# Design review: a nanobody against a bacterial DUF960 domain-containing protein

This site on a bacterial DUF960 domain-containing protein posed a mixed chemical problem: a binder had to cover aromatic side chains and satisfy exposed backbone groups while accommodating both arginines and acidic residues. All structures and binding changes described here were computed from models of the interface, and none was measured.

Target sequence: MAFSNTRRRYASFDTVASIPGEVIDAFWFIIDHHLKGVFPLETIINFDLVNSGNLLSIRFSQDNSPTTILVDFGYPFNPEWPLHYRAVDNMGRETIMTAREM

Starting nanobody: EVQLVESGGGLVQPGGSLTLSCAASGFDIEEENMAWYRQAPGKKRELVAGVEVNGRQRYMDSVKGRFTISRDNAKNSVYLQMNSLRAEDTAVYYCAAIYFGGGGSYSTYWGQGTLVTVSS

A model of the two together, with the target as the first chain:
């Protein structure tokens, strides 16, 4: 089951250049507190940034399932941010990357 | 103690080549995203080239095809091969490690920098 045995976490150079560390941390928060142990996670999962009344929401999805989860944060949304990201688990090396770089 | 030591900078003519080296100690570069940044006078520090733990490489557009980043895990060292140098490549070049702790926090560790001057 992916994301179950975390060794190290990374963000791609394009991700670090695109969004603040707080948004990167939000992806990990969702995985740790809403996803693992609840859904059968694939090694590649999708995150989308959503503008919810000028505040950040983040949507989780997986290509092989209709299930989605939207999590609201009290963090200001920036319309300049790239919207689409993936989290990838490679044998415990977990990386956030922009969707376009995959 | 984490330490990054750059070398290989110098004065070179336009069209010339240099190899920058970065020797790391206190951590294994194999486990970190490694990069070269540069800063010209009066400008912001900018990413020149990076190599991620998964082997993916990233280059700024103006150096694509001219610069090559590489790592040698056995020597715990990162290199920047710079070819076809131009005056606008003049800058202090910094080696960097992007360290991510367990739980999503991150830090950037910087070397002292090595000066590259491209001038006829």
């Amino acid at each position: 089951m992916a994301f179950s045995n975390t060794r190290r976490r990374y963000a791609s150079f394009d991700t670090v250049a695109s969004i603040p560390g707080e948004v990167i941390d939000a992806f990990w928060f969702i995985i740790d507190h809403h996803l693992k142990g609840v859904f059968p996670l694939e090694t590649i999962i999708n995150f989308d940034l959503v503008n919810s009344g000028n505040l950040l929401s983040i949507r989780f999805s997986q290509d092989n399932s209709p299930t989605t989860i939207l999590v609201d944060f009290g963090y200001p949304f920036n319309p300049e941010w790239p919207l689409h990201y993936r989290a990838v688990d490679n044998m415990g090396r977990e990386t956030i990357m922009t969707a376009r770089e995959m | 103690e984490v330490q990054l030591v750059e070398s290989g900078g110098g004065l070179v003519q336009p069209g010339g080549s240099l190899t920058l080296s970065c020797a790391a100690s206190g951590f294994d570069i194999e486990e970190e995203n490694m990069a070269w940044y540069r800063q010209a006078p009066g400008k912001k520090r900018e990413l020149v080239a990076g190599v991620e733990v998964n082997g993916r490489q990233r280059y700024m557009d103006s150096v694509k095809g001219r610069f090559t980043i590489s790592r040698d895990n056995a020597k715990n060292s990162v290199y920047l091969q710079m070819n076809s140098l131009r005056a606008e490549d003049t800058a202090v070049y910094y080696c960097a490690a992007i360290y991510f702790g367990g739980g999503g926090s991150y830090s950037t560790y910087w070397g002292q920098g090595t000066l590259v001057t491209v001038s006829s």

Numbering is sequential along each chain, with no antibody scheme. Target residues are labelled as such, and all others belong to the binder.

Initially, Asn33 and Ala35 (CDR1), Leu47 (framework), Glu52 and Arg58 (CDR2), and Ile98 (CDR3) surrounded target Phe13. Each variant was made from the best design so far, called the parent sequence.

## 1. p.Glu31Tyr, p.Glu32Trp, p.Tyr99Asp, p.Tyr106Trp

In CDR1, Glu31 and Glu32 formed salt bridges with target Arg93 and Arg8, respectively. In CDR3, Tyr99 grazed target Arg8, and Tyr106 target Gly21. Computed binding went down, and the parent sequence was kept. Asp99 paired with target Arg8 and Trp106 rested against target Gly21 and Ile24, but both CDR1 salt bridges disappeared. Aromatic rings may have suited this basic patch less well than the two acids together.

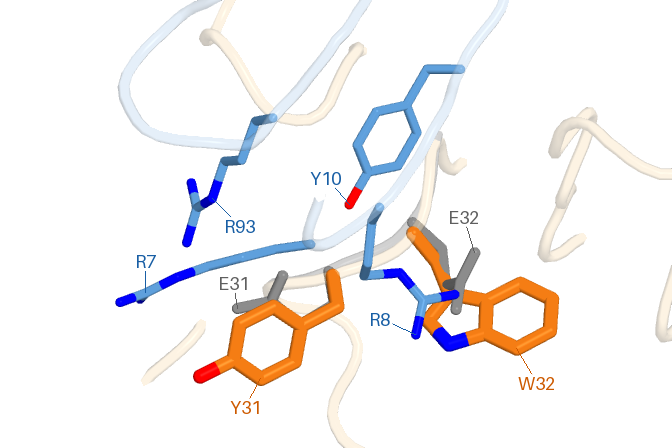
Mutations p.Glu31Tyr and p.Glu32Trp near target Arg8, Tyr10 and Arg93, with old side chains gray, new ones orange and target residues blue. Each close-up shows one of several predicted models, with close polar atoms joined by dashes; only those that persist from model to model count as bonds in the text.

## 2. p.Asp28Thr, p.Glu30Ser, p.Arg58Lys, p.Gly103Val

Arg58 lay against target Phe13 and paired with target Asp14. Glu30 and Gly103 skimmed target Arg93 and Asp25, respectively, while Asp28 had no stable partner. The set was predicted to be neutral and was dropped. Lys58 preserved both arginine contacts, suggesting that either cation could serve.

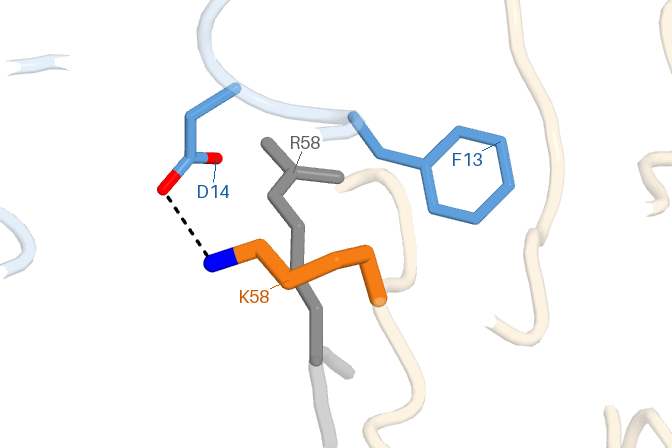
Mutation p.Arg58Lys beside target Phe13 and Asp14.

## 3. p.Tyr99Thr, p.Gly101Ala, p.Gly104Ser, p.Ser105Asn

Within CDR3, Tyr99 brushed target Arg8, Gly104 and Ser105 brushed target Asp25, and Gly101 made no lasting contact. The modelled interface improved, and all four mutations were carried forward. Ser104 gained a backbone hydrogen bond to target Asp25, although Phe100 lost its packing against target Tyr10 and Ala11. The bond, or having fewer flexible glycines, may have steadied the loop, but no mutation was isolated.

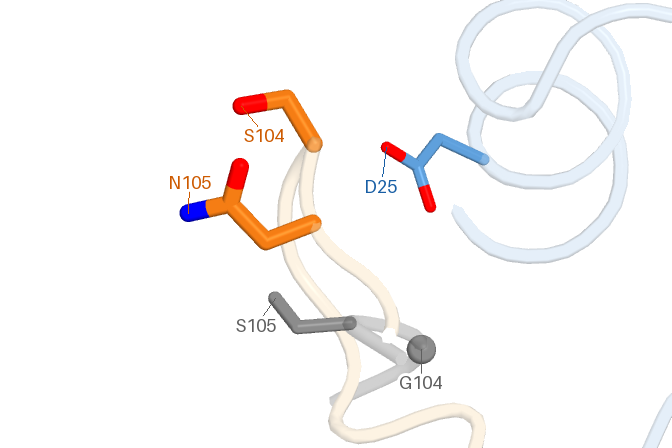
Mutations p.Gly104Ser and p.Ser105Asn near target Asp25, with the old binder overlaid on the new pose.

## 4. p.Glu30Asp, p.Glu31Asp, p.Glu32Phe, p.Phe100Leu

Glu30 grazed target Arg93, Glu31 and Glu32 held their salt bridges, and Phe100 lay against target Arg9, Ile24 and Trp28. Computed binding held level, leaving the parent sequence unchanged. Both aspartates engaged target Arg93, perhaps offsetting the loss of the Glu32 salt bridge and most packing at position 100.

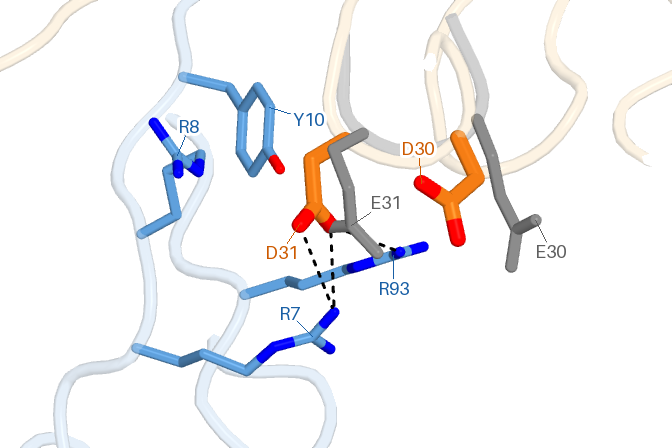
Mutations p.Glu30Asp and p.Glu31Asp among target Arg7, Arg8, Tyr10 and Arg93.

## 5. p.Tyr106Ser

The Tyr106 ring in CDR3 rested on target Val16. Replacing it was predicted to improve binding, and Ser106 joined the parent sequence. Serine had no stable partner, but Ala101 now formed backbone-to-backbone hydrogen bonds with target Arg9 and Ala11 and packed against target Trp28. The benefit therefore seemed indirect: removing the ring probably let the loop settle along the target strand.

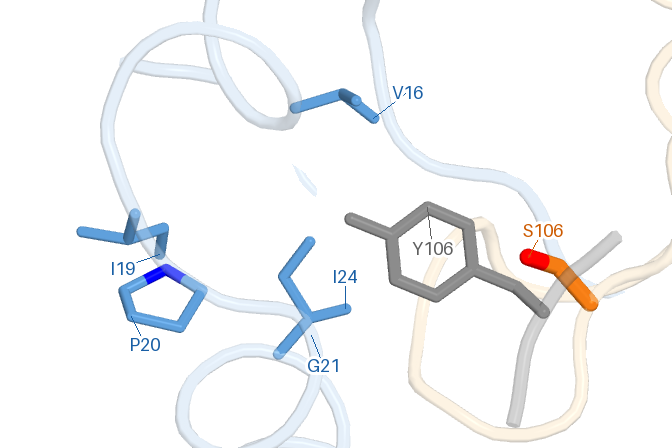
Mutation p.Tyr106Ser near target Val16, Gly21 and Ile24.

## 6. p.Ile98His, p.Gly103Pro, p.Ser107Ile

Ile98 contacted target Phe13, Gly103 skimmed target Gly21, Ile24 and Asp25, and Ser107 had no regular partner. The combination was predicted to be strongly deleterious and was discarded. His98 still met target Phe13, but Ala101 lost both strand hydrogen bonds and its contact with target Trp28. CDR3 apparently rearranged, though the responsible mutation could not be identified.

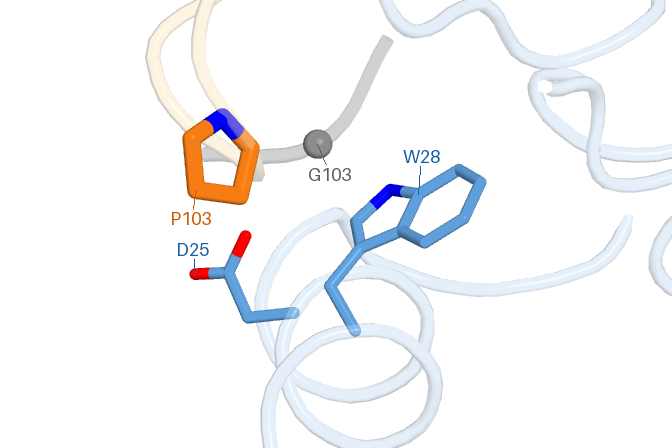
Mutation p.Gly103Pro near target Asp25 and Trp28, with the old binder overlaid on the new pose.

## 7. p.Glu30Asp, p.Glu31Asp

Glu30 lightly touched target Arg93, while Glu31 paired with target Arg7 and Arg93. Shortening both acids left computed binding about the same, and neither mutation was kept. Asp30 gained a salt bridge to target Arg93 while position 31 lost the one to target Arg7, plausibly an even trade.

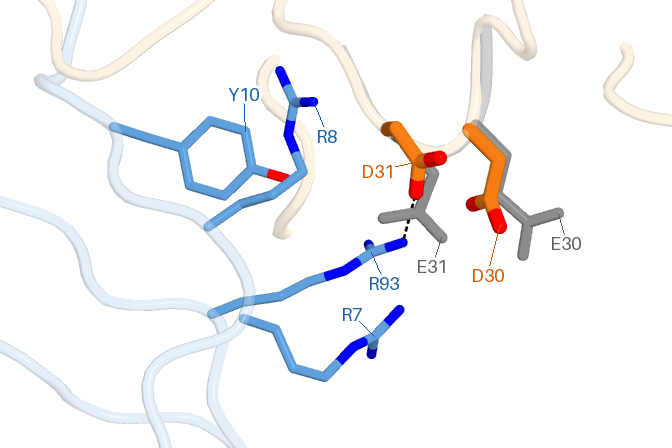
Mutations p.Glu30Asp and p.Glu31Asp beside target Arg7, Arg8, Tyr10 and Arg93.

## 8. p.Glu31Asp, p.Thr99Asn, p.Gly103Pro

Glu31 bridged target Arg7 and Arg93, Thr99 brushed target Arg8, and Gly103 skimmed the target helix around Gly21. The modelled interface neither improved nor deteriorated, so the parent sequence stood. Asn99 bonded to the backbone of target Arg9, and Pro103 packed against target Gly21 and Asp25. Losing the Ala101 strand bonds and the bridge to target Arg7 may have cancelled those gains.

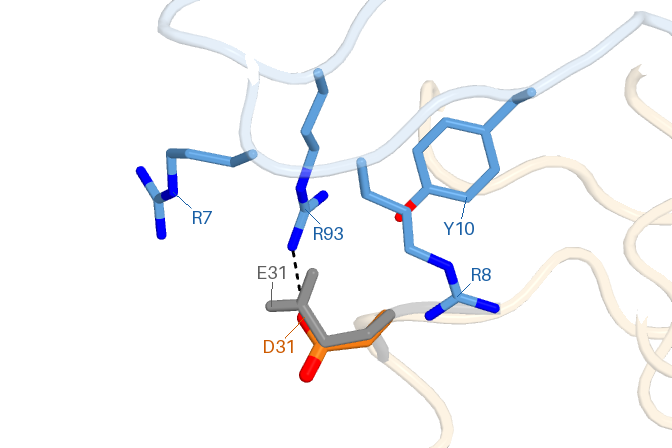
Mutation p.Glu31Asp among target Arg7, Arg8, Tyr10 and Arg93.

## 9. p.Glu32Phe, p.Arg58Lys, p.Ile98His

Glu32 paired with target Arg8 and Arg58 with target Asp14, while Arg58 and Ile98 both flanked target Phe13. Computed binding went up, and all three mutations entered the parent sequence. Lys58 and His98 preserved those contacts, whereas Phe32 found no stable partner. Glu31 added a hydrogen bond to target Tyr10, and Phe100 settled against target Ala11 and Val16. These gains may have outweighed the lost Ala101 strand bonds, which were evidently dispensable here.

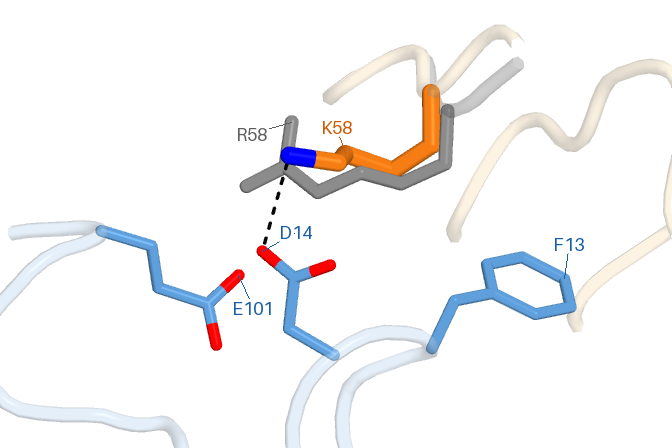
Mutation p.Arg58Lys near target Phe13, Asp14 and Glu101.

## 10. p.Glu30Ser, p.Glu52Asp, p.Gly103Val

Glu52 lay against target Ser12 and Phe13 and hydrogen-bonded to the latter's backbone. The Gly103 backbone bonded to target Gly21 and Asp25, and Glu30 grazed target Arg93. Together the mutations were predicted to impair binding, and they were set aside. Asp52 lost all the glutamate's stable contacts, probably because it was one methylene too short. Val103 also exchanged the bond to target Gly21 for packing, so the cause remained uncertain.

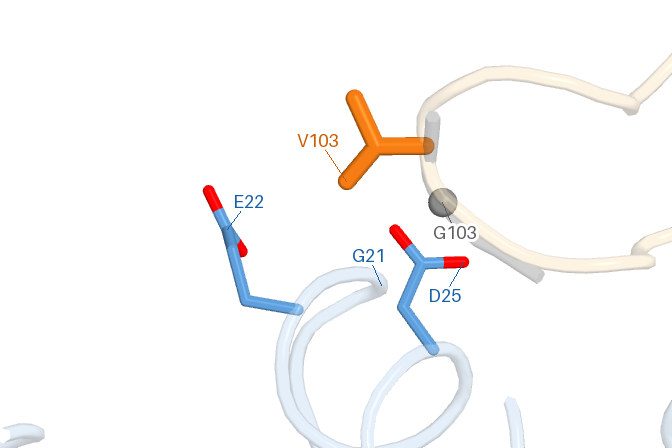
Mutation p.Gly103Val beside target Gly21, Glu22 and Asp25.

## 11. p.Glu30Asp, p.Arg56Tyr, p.Gly103Tyr, p.Ser104Gly

Arg56 in CDR2 formed a salt bridge with target Glu101, Gly103 and Ser104 bonded to target Asp25, and Glu30 brushed target Arg93. The modelled interface deteriorated, and the parent sequence was retained. Tyr56 made only glancing contacts, Gly104 let go of target Asp25, and Tyr103 lacked the bond to target Gly21. Losing several polar anchors probably outweighed the contacts gained elsewhere.

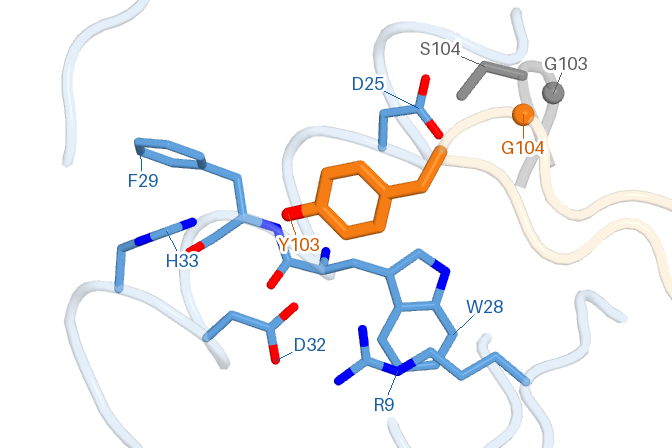
Mutations p.Gly103Tyr and p.Ser104Gly near target Asp25 and Trp28, with the old binder overlaid on the new pose.

## 12. p.Asn33Phe, p.Phe100Met, p.Asn105Thr

Asn33 hydrogen-bonded to the backbone of target Ala11 and touched target Phe13. Phe100 covered target Ala11 and Val16, while Asn105 had no lasting contact. Computed binding went down sharply, and the variant was rejected. No reliable binding arrangement emerged, so contacts could not explain the result, although a phenyl ring cannot supply the amide's hydrogen bond.

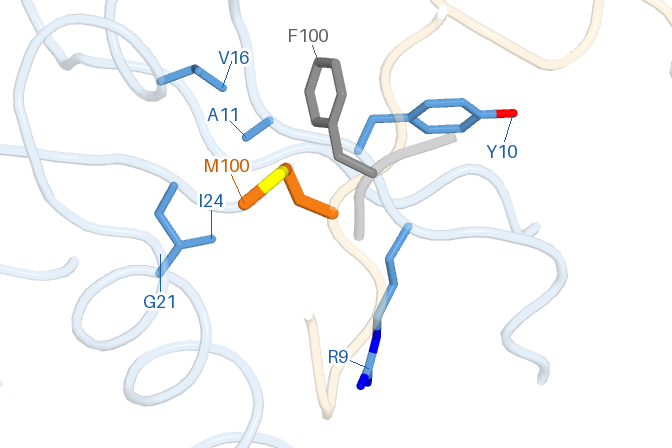
Mutation p.Phe100Met near target Tyr10, Ala11 and Val16.

## 13. p.Asn33Trp

This variant changed only Asn33, the CDR1 partner of target Ala11 and Phe13. The mutation was predicted to be severely deleterious and was not kept. Again the binder could not be placed with confidence. Position 33 probably needed a compact polar side chain able to reach the target backbone without crowding it.

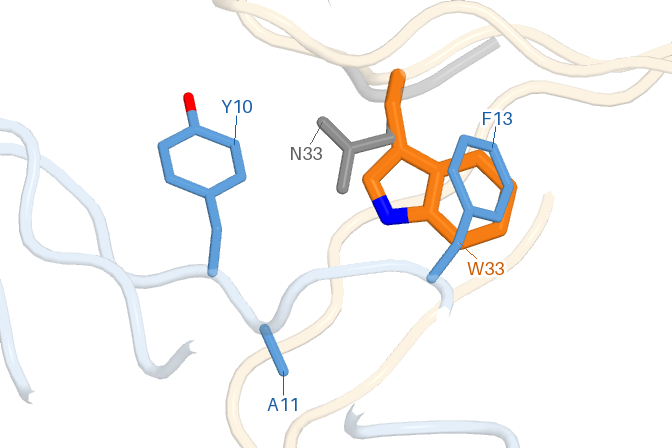
Mutation p.Asn33Trp beside target Tyr10, Ala11 and Phe13.

## 14. p.Gly50Met, p.Gly102Trp, p.Ser104Tyr

Gly50 in CDR2 just reached target Phe13, Gly102 skimmed the target helix from Gly21 to Trp28, and Ser104 bonded twice to target Asp25. Computed binding went down, so the parent sequence stayed. Met50 packed against target Phe13 and Val16, but the binder shifted, taking Asn33 and Ala35 off that ring. Tyr104 lost both bonds, and Trp102 found no partner. The added bulk probably displaced existing contacts.

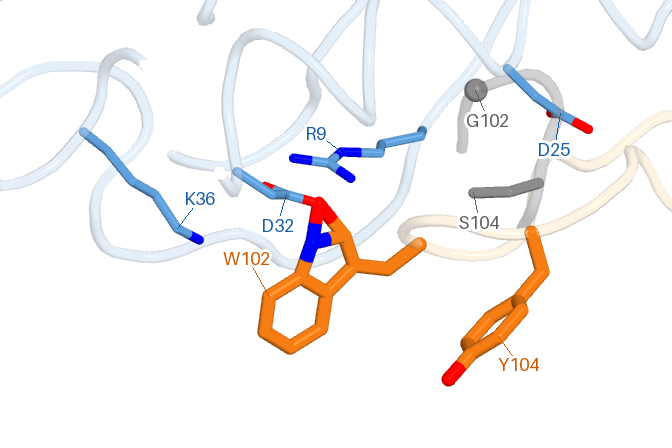
Mutations p.Ser104Tyr and p.Gly102Trp near target Arg9, Asp25 and Asp32, with the old binder overlaid on the new pose.

## 15. p.Gly50Phe

Gly50, at the edge of target Phe13, was now mutated alone. The modelled interface deteriorated markedly, and glycine was retained. Phe50 contacted target Ser12 and Phe13, but the binder moved, breaking both Asn33 contacts and the salt bridge from Glu31 to target Arg7. Glycine seemed to provide the space that the target's ring needed.

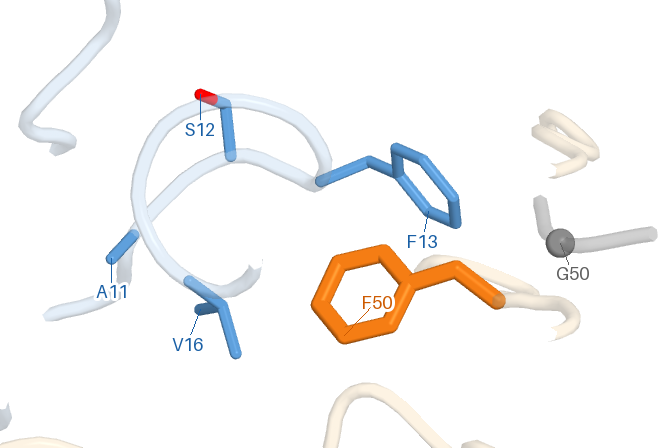
Mutation p.Gly50Phe beside target Ala11, Ser12, Phe13 and Val16.

## 16. p.Gly103Pro, p.Ser107Ile

The Gly103 backbone bonded to target Gly21 and Asp25, while Ser107 lacked a stable partner. The pair was predicted to be beneficial and passed into the parent sequence. Pro103 packed against the same two residues, and Ile107 grazed target Arg8. Thr99 gained packing against target Tyr10 and a backbone bond with target Ala11, while His98 lost its packing on target Phe13. Proline may have stiffened a favorable loop shape. This sequence differed from variant 6 only by Phe32 and Lys58, showing how strongly the predictions depended on context.

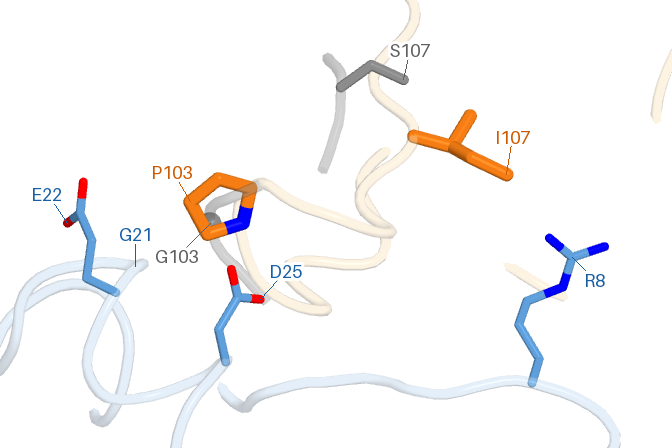
Mutations p.Gly103Pro and p.Ser107Ile with target Arg8, Gly21, Glu22 and Asp25.

## 17. p.Glu31Asp, p.Thr99Asn, p.Phe100Leu, p.Pro103Ala

Phe100 covered target Ala11, Phe13 and Val16 and shared a backbone bond with the first. Glu31 and Thr99 engaged target Tyr10, and Pro103 met target Gly21 and Asp25. The set was predicted to impair binding greatly and was dropped. Asp31, Asn99 and Ala103 largely kept or replaced their contacts, but Leu100 retained only target Val16. Losing the ring was a plausible cause, although leucine had been tolerated in variant 4, where the loop sat differently.

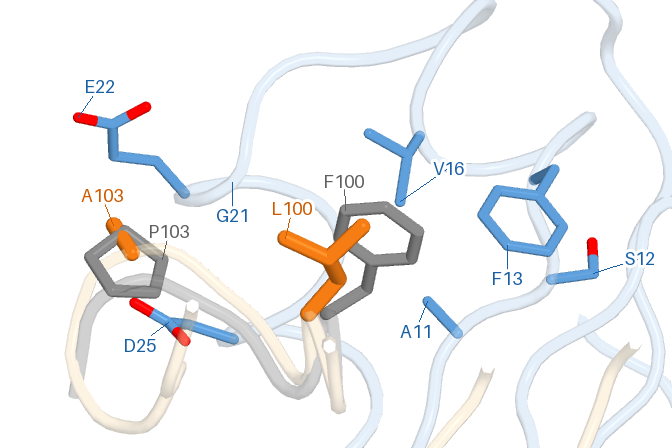
Mutations p.Phe100Leu and p.Pro103Ala with target Ala11, Phe13, Val16, Gly21 and Asp25.

## 18. p.Glu31Leu, p.Asn33Arg, p.Ala101Tyr, p.Ser104Phe

Glu31, Asn33, Ala101 and Ser104 hydrogen-bonded to target Tyr10, Ala11, Trp28 and Asp25, respectively. Computed binding went down steeply, and the parent sequence was unchanged. The complex was too uncertain for contacts to be assigned. The result fit the earlier losses on enlarging Asn33, but any of the four mutations could have contributed.

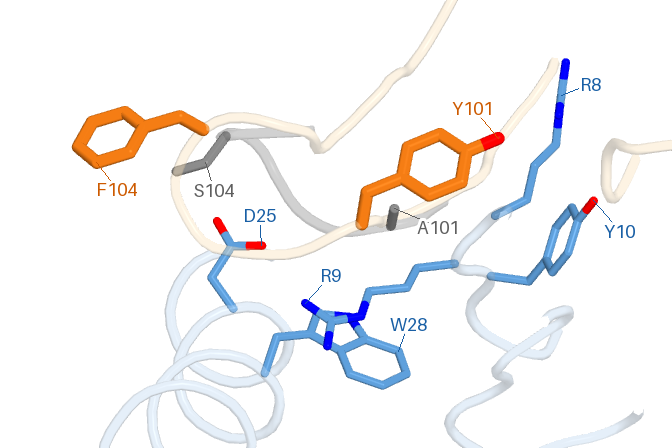
Mutations p.Ala101Tyr and p.Ser104Phe near target Arg9, Asp25 and Trp28.

## 19. p.Glu30Gln

Glu30 now held target Arg93 through both a salt bridge and a backbone hydrogen bond. Removing its charge was predicted to be neutral, and glutamate stayed. Gln30 kept only the backbone bond, suggesting that the salt bridge added little, perhaps because Glu31 already paired with that arginine.

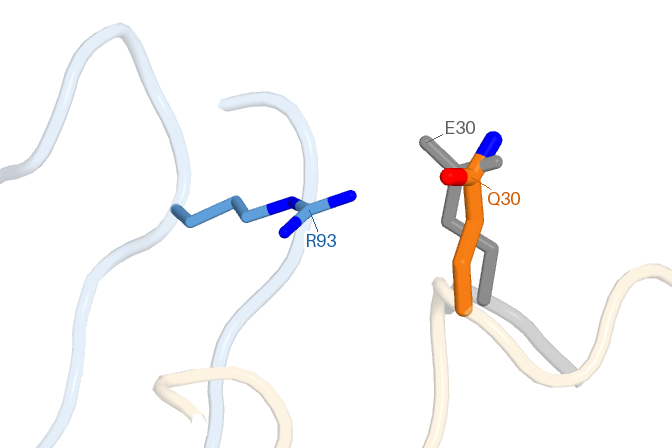
Mutation p.Glu30Gln beside target Arg93.

## The final design and the target's preferences

Variant 16 was the best overall, with predicted binding far above that of the start. It carried p.Glu32Phe, p.Arg58Lys, p.Ile98His, p.Tyr99Thr, p.Gly101Ala, p.Gly103Pro, p.Gly104Ser, p.Ser105Asn, p.Tyr106Ser and p.Ser107Ile, and its interface was modelled with confidence.

Final sequence: EVQLVESGGGLVQPGGSLTLSCAASGFDIEEFNMAWYRQAPGKKRELVAGVEVNGRQKYMDSVKGRFTISRDNAKNSVYLQMNSLRAEDTAVYYCAAHTFAGPSNSITYWGQGTLVTVSS

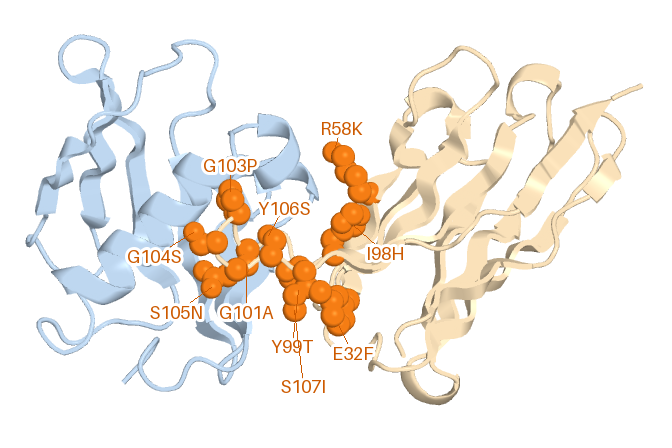
The final complex, with the target pale blue, the binder pale orange and side chains that differ from the start as orange spheres.

The predictions favored enclosing target Phe13 with Asn33, Ala35, Leu47, Glu52, Lys58 and Phe100. This arrangement appeared to need a compact amide at position 33 and the space left by Gly50. With less certainty, since these were never changed alone, it also needed glutamate's reach at 52 and an aromatic ring at 100.

Around that core, the favored designs had an acid at 31 for target Arg7 and Arg93, and cations at 56 and 58 for target Glu101 and Asp14. CDR3 did best with compact residues: Thr99 and Ala101 along the target strand, Pro103 and a hydrogen-bonding Ser104 at the target helix, and serine at 106.

The predictions argued most clearly against bulky side chains at 33 and 50, and more tentatively against giving up the polar contacts at 52, 56 and 104. Added packing did not pay when it displaced the residues around target Phe13.